The surface this nanobody covered was a small patch of β-sheet with a helical turn beside it, on a DUF4926 domain-containing protein from the Terrabacteria group. Bear in mind that every structure and binding effect here, however plausible, was computed and never measured.

The target sequence was: MMAVREKSTDRQGRPLTPGARVRVLAEQGNPEASVVRVLDDYEVVTVQFEKPTKVERMYKTSEVEVV

The starting nanobody was: QVQLQESGGGLVQAGGSLRLSCAASERLSSLGTMGWFRQGPGKEREFAAAINWGEDTTYYADSVKGRFTISRDNDKNTVYLQMNSLKPDDTAVYYCAANHVYSGPFAKIAELYSYWGQGTQVTVSS

Structure prediction before any mutation:
Amino acid sequence: MMAVREKSTDRQGRPLTPGARVRVLAEQGNPEASVVRVLDDYEVVTVQFEKPTKVERMYKTSEVEVV
Amino acid sequence: QVQLQESGGGLVQAGGSLRLSCAASERLSSLGTMGWFRQGPGKEREFAAAINWGEDTTYYADSVKGRFTISRDNDKNTVYLQMNSLKPDDTAVYYCAANHVYSGPFAKIAELYSYWGQGTQVTVSS
Repeated sequence: MMAVREKSTDRQGRPLTPGARVRVLAEQGNPEASVVRVLDDYEVVTVQFEKPTKVERMYKTSEVEVV
Repeated sequence: QVQLQESGGGLVQAGGSLRLSCAASERLSSLGTMGWFRQGPGKEREFAAAINWGEDTTYYADSVKGRFTISRDNDKNTVYLQMNSLKPDDTAVYYCAANHVYSGPFAKIAELYSYWGQGTQVTVSS
């Protein structure tokens, strides 16, 4: 029997996939971003903000919410 | 591909100081996170220090807090690790690492870094 990492979910239990829109609860004003990649083994999601410039940041999967 | 080159390692007596440098092949503004990891004899690689670009938020392993300081010089594309009050337990190969992504507190996790230097030996004698 292999150890299987469960599919990563947001704060509300919704699946996280690349391309999904999320609200980032860890940042003031809960800005929206797009999921770039999900690192299931670490319960981390990398998102890309578009404003004021395109930047990528890592958050815990529990710190985002699918829109 | 980002290339990282460490320098500044060497032999130092306990209580002494060294400054490590990590020169990057890109502007530091394109590297969201840079960090230092170390591997002592017979030990697993461990986190030492990291800095996030922009706000310059820093993180330190408990074992080095108050003694080590990470900093950067944007004009030289270089990140430094100032190591003071060195102890024999600080003996290790020190590695510079970088990622384009702003990792925040996840900067402590070695597996999340994309680019690594070759390492520089620091040896602290009693």

Residues are numbered sequentially along each chain, with no antibody numbering scheme. At the outset the binder gripped through CDR3. Its Val101, Tyr102 and Phe106 lay along the target strand from Glu56 to Lys60, while its Ile109 and Leu112 met the target's Tyr42. All the edits were made in the binder.

We begin with p.Tyr102Asp/p.Leu112Ala, which was predicted to weaken the association relative to the starting design. Tyr102 had made backbone hydrogen bonds with the target's Glu56 and Met58 and leaned on Arg57, while Leu112 had rested against Leu39, Tyr42 and Met58. The variant could not be placed reliably. Losing nonpolar surface at both sites may have mattered, but neither edit could be blamed alone.

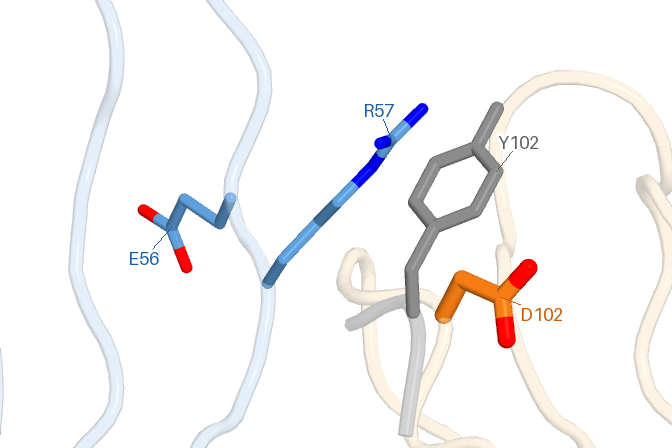
A close-up of p.Tyr102Asp near Glu56 and Arg57, with the old side chain gray, the new one orange and target residues blue. In every panel, a dashed line is a polar contact in that particular model; only those that persist from model to model count as bonds in the text.

Against the same design, p.Ile109Leu/p.Leu112Phe likely lost on binding by a wide margin. Both original residues had touched the target's Tyr42, and the variant found no dependable position. Since both replacements were still hydrophobic, the trouble was perhaps one of shape.

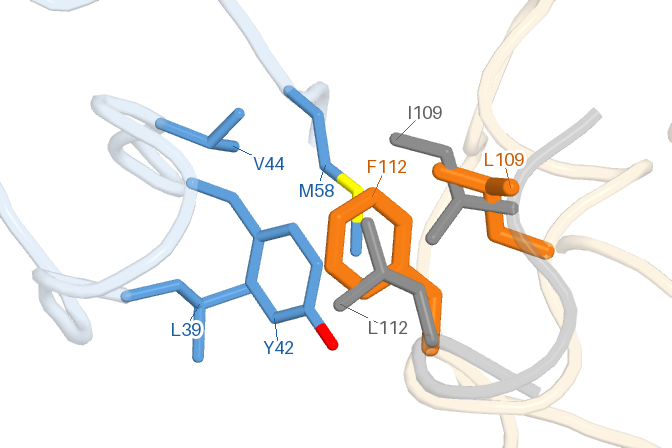
The edits p.Ile109Leu/p.Leu112Phe among the target's Leu39, Tyr42, Val44 and Met58.

Under p.Tyr102Trp/p.Ile109Asp, the modelled interface became weaker than at the start. A larger ring replaced the one beside the target's Arg57, and a carboxylate replaced the hydrocarbon against Tyr42. Burying a charge there could be costly, though the binding arrangement was too uncertain to tell.

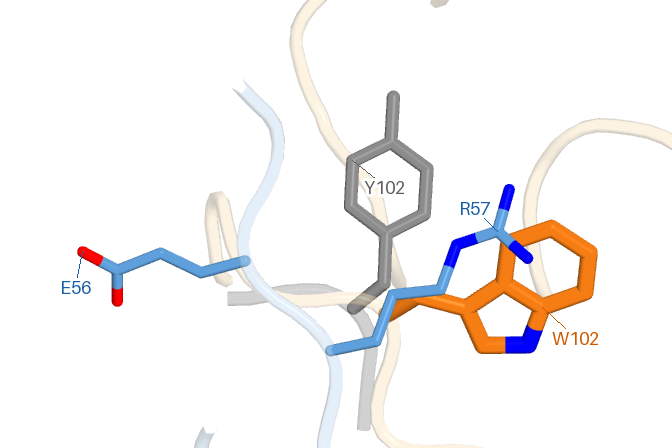
The edit p.Tyr102Trp beside the target's Glu56 and Arg57.

Next came p.Val101His/p.Tyr102Trp/p.Ser103Tyr, with predicted binding greatly diminished. Val101 had nestled among the target's Thr46, Glu56, Arg57 and Met58, and Ser103 had just grazed Met58. No credible complex emerged, and three enlarged side chains in a row may have crowded the strand pairing.

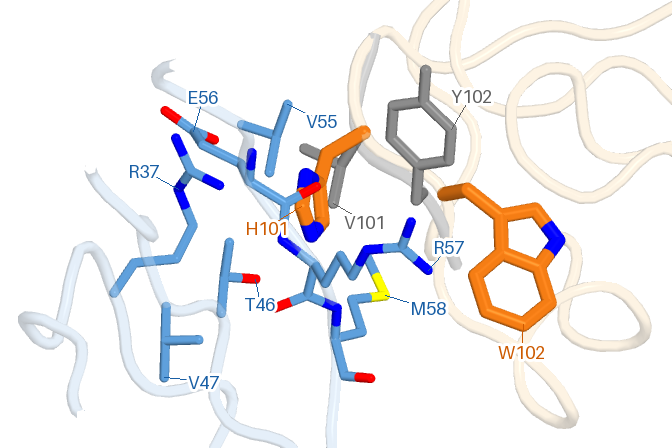
The edits p.Val101His/p.Tyr102Trp, laid onto the earlier pose, near the target's Thr46 and Val55 to Met58.

Relative to the start, p.Tyr102Asn/p.Ser103Glu was predicted to weaken the association sharply. It removed the ring beside the target's Arg57 and brought an acid near the nonpolar Met58, plausibly a poor match. The variant's placement was unresolved, so that remained a guess.

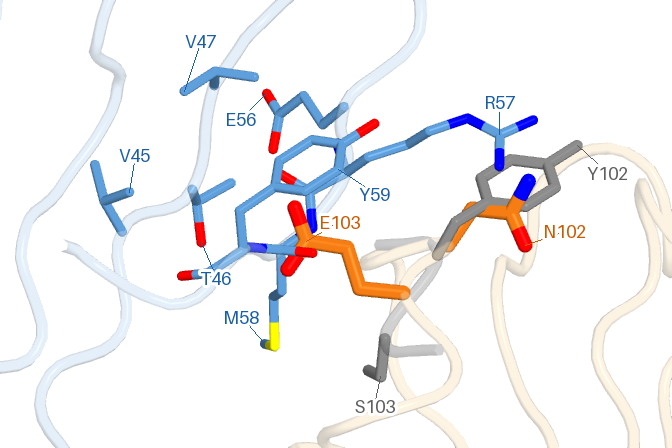
The edits p.Tyr102Asn/p.Ser103Glu, laid onto the earlier pose, along the target's Glu56 to Tyr59.

Against the start, p.Ser103Met/p.Lys108Tyr likely won on binding. Where serine had only brushed the target's Met58, methionine now settled against it, as a flexible nonpolar chain readily can. Position 108 had no lasting target contact before or after. That pointed to Met103, without isolating it, and both edits went forward in the best design so far.

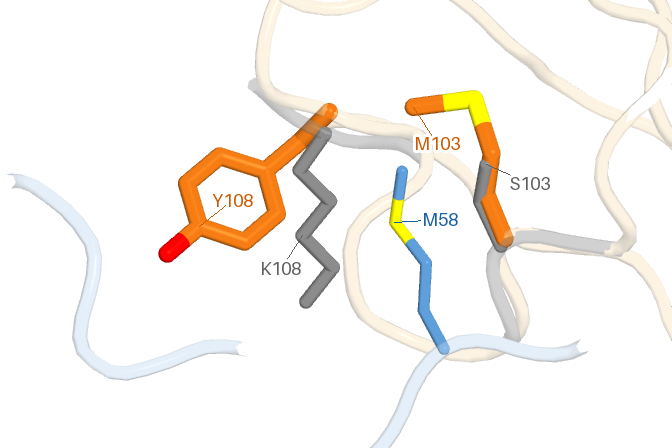
The edits p.Ser103Met/p.Lys108Tyr, with the target's Met58.

Under p.Val101Leu/p.Phe106Leu, the computed interface became much weaker than in that design. Phe106 had spread across the target's Val44, Met58, Tyr59 and Lys60, and Val101 had sat against Glu56 to Met58. The variant had no trustworthy placement. Leucine may have been too long for the valine's site, too small for the ring's, or both.

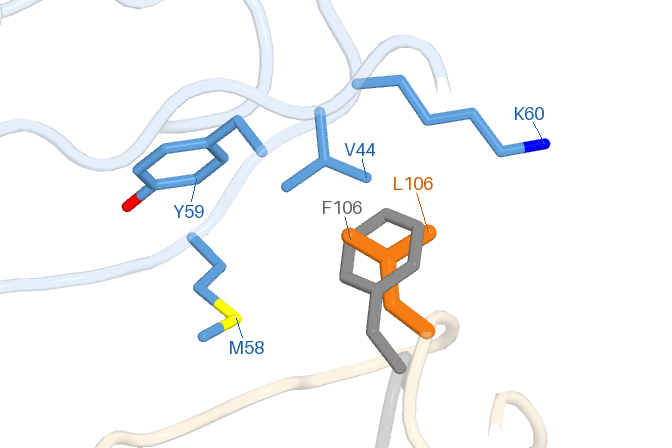
The edit p.Phe106Leu against the target's Val44, Met58, Tyr59 and Lys60.

The following step was p.His100Tyr/p.Val101Arg/p.Glu111Met, and predicted binding was greatly diminished. His100 and Glu111 had only skimmed the target's Val55 and Tyr42, respectively. Although no clear complex formed, I would suspect Arg101, a long cation put in a snug site next to the target's Arg57.

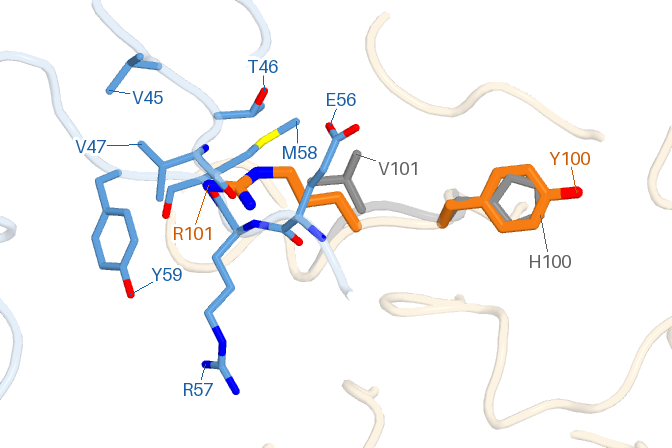
The edits p.His100Tyr/p.Val101Arg, laid onto the earlier pose, near the target's Thr46 and Glu56 to Tyr59.

Relative to the best design so far, p.Gly54Arg/p.Tyr102Asp was predicted to strengthen the association. Asp102 kept the backbone bonds to the target's Glu56 and Met58 and added a salt bridge to Arg57. In CDR2, where glycine had made no stable contact, Arg54 paired with the target's Glu27, though it also lay against the like-charged Arg57. Complementary charges probably helped, and both edits were kept. Notice that Asp102 had fared badly in different company in the first step.

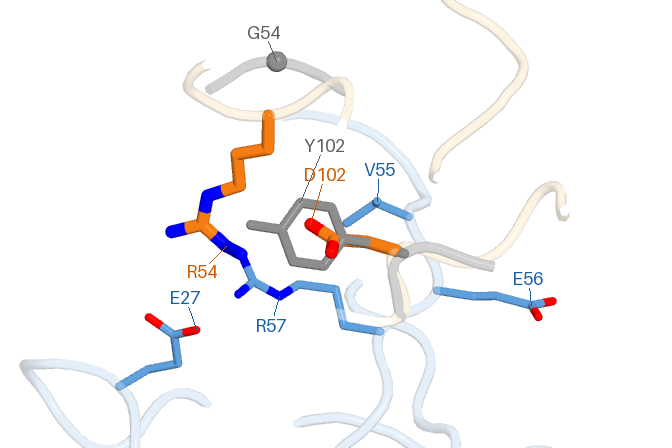
The edits p.Gly54Arg/p.Tyr102Asp with the target's Glu27, Val55, Glu56 and Arg57.

Against this new design, p.Asn99Gln/p.Phe106Gly likely lost heavily on binding. Asn99 had hardly reached the target's Met58, whereas glycine stripped away the whole ring covering Val44 and Met58 to Lys60. The variant could not be positioned with confidence, and the missing ring seemed the likelier cause.

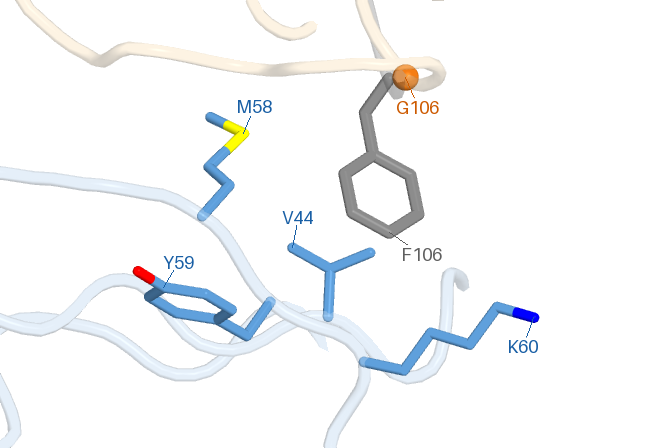
The edit p.Phe106Gly, laid onto the earlier pose, by the target's Val44, Met58, Tyr59 and Lys60.

Under p.Val101Leu/p.Leu112Trp, the modelled interface became far weaker than in the best design so far. Both side chains grew, one beside the target's Thr46 and the other beside Leu39 and Tyr42, and both originals had touched Met58. With no reliable complex to inspect, crowding was a reasonable but unproven explanation.

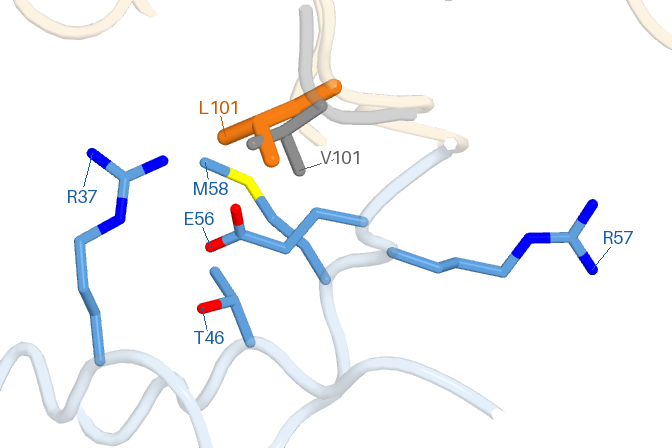
The edit p.Val101Leu among the target's Arg37, Thr46, Glu56, Arg57 and Met58.

Then came p.Leu112Ala/p.Ser114Asp, with predicted binding enhanced. Alanine gave up leucine's close contacts and only grazed the target's Arg37, Leu39 and Met58. Asp114 came lightly against Arg37, where serine had made no regular contact, and the binder's Glu111 gained a hydrogen bond to Tyr42. Perhaps the smaller residue let the loop resettle while the acid suited the nearby arginine. Both were carried forward, so both edits from the first step had now been adopted in another setting.

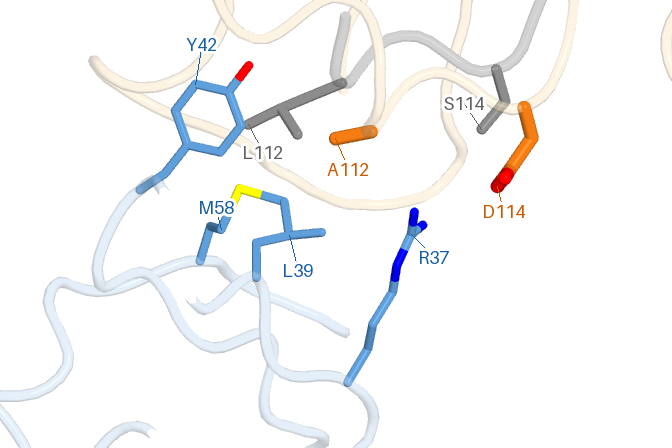
The edits p.Leu112Ala/p.Ser114Asp near the target's Arg37, Leu39, Tyr42 and Met58.

Relative to that design, p.Tyr108Phe/p.Ile109Lys was predicted to weaken the association greatly. Tyr108 had lightly touched the target's Tyr42, and Ile109 had pressed against it. The variant's position was uncertain, but as with aspartate earlier, a charge at 109 may have spoiled a nonpolar contact.

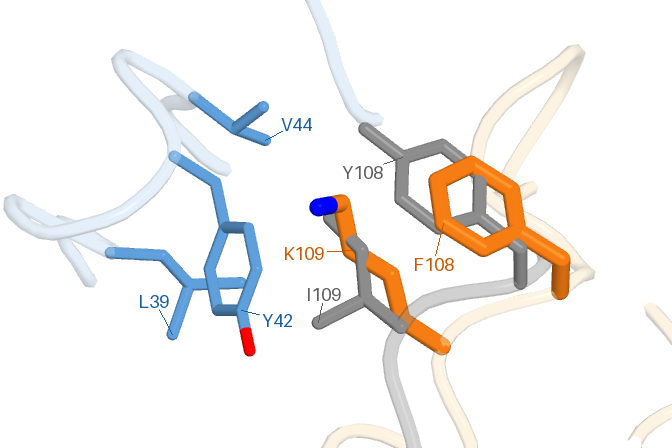
The edits p.Tyr108Phe/p.Ile109Lys by the target's Leu39, Tyr42 and Val44.

Against the best design so far, p.Val101Asn/p.Asp102Thr/p.Tyr108Phe likely lost on binding by a long way. Asn101 hydrogen-bonded to the target's Thr46 but no longer lay against Arg57 or Met58. Thr102 kept the backbone bonds without the salt bridge, and Phe108 lost touch with Tyr42. Elsewhere, the binder's Ala112 gained a backbone hydrogen bond to Arg37, and Asp114 a salt bridge to it. Apparently these new polar bonds could not repay the losses.

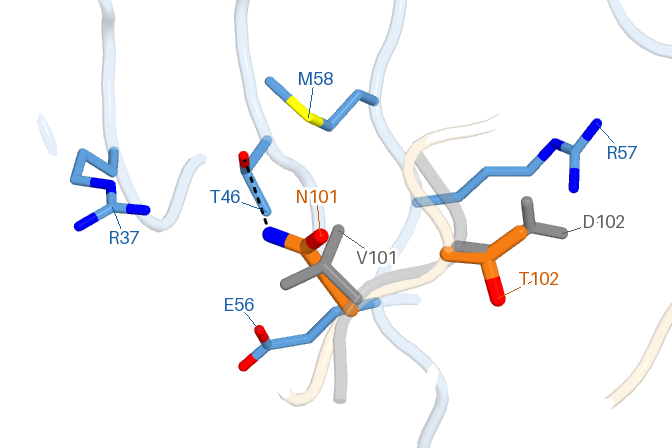
The edits p.Val101Asn/p.Asp102Thr with the target's Arg37, Thr46, Glu56, Arg57 and Met58.

Under p.Leu28Thr/p.Asn52Leu/p.Glu111Val, the computed interface became stronger than in the best design so far. Val111 traded glutamate's hydrogen bond to the target's Tyr42 for a nonpolar contact with Leu39, a natural partner for valine. Positions 28 and 52, in CDR1 and CDR2, made no persistent target contact either way, so the contacts could not explain any part they played. All three were kept.

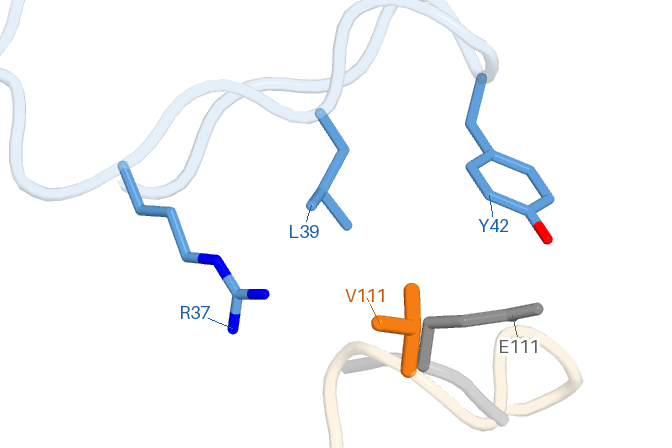
The edit p.Glu111Val near the target's Arg37, Leu39 and Tyr42.

The next step was p.Tyr108Ile/p.Ile109Met, with predicted binding diminished against that design. Tyr108 had by now come to rest on the target's Tyr42, and isoleucine lost that contact, although Met109 still reached the ring. The binder's Val111 also left Leu39, while its Arg54 returned to Glu27 and Arg57. A looser fit over the nonpolar patch probably outweighed the recovered salt bridge.

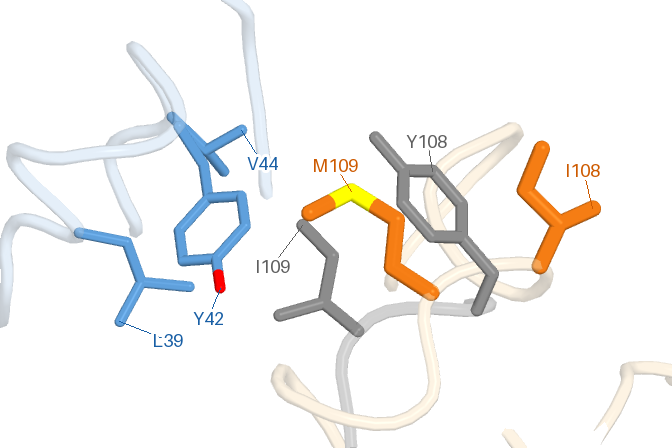
The edits p.Tyr108Ile/p.Ile109Met by the target's Leu39, Tyr42 and Val44.

The best design overall was therefore the one completed by p.Leu28Thr/p.Asn52Leu/p.Glu111Val, with a confidently modelled interface and predicted binding far better than at the start.

Its sequence was: QVQLQESGGGLVQAGGSLRLSCAASERTSSLGTMGWFRQGPGKEREFAAAILWREDTTYYADSVKGRFTISRDNDKNTVYLQMNSLKPDDTAVYYCAANHVDMGPFAYIAVAYDYWGQGTQVTVSS

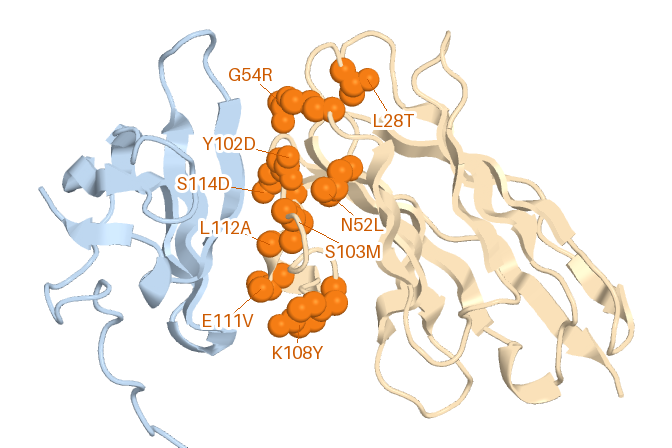
The whole final complex, with the target pale blue, the binder pale orange and side chains that differ from the start as orange spheres.

So what did this target want from a binder? The predictions favored a CDR3 whose backbone paired with the target's Glu56 and Met58, with a compact valine at 101 against Thr46 and an aromatic ring at 106 over Val44 and Met58 to Lys60. Around the target's Arg57 they favored acids, with the binder's Asp102 and its unedited Glu55 both forming salt bridges in the final model, where Arg54 rested on the target's Val55. Elsewhere they favored fitted hydrophobic contacts: Met103 on the target's Met58, Tyr108 and Ile109 on Tyr42, and Val111 on Leu39. A small residue at 112 did well alongside an acid at 114.

The predictions argued against replacing Val101, shrinking Phe106, putting a charge at 109, or adding bulk at 112. Because edits always came in groups, each of those warnings is an inference, and the same edit could fare quite differently in different company.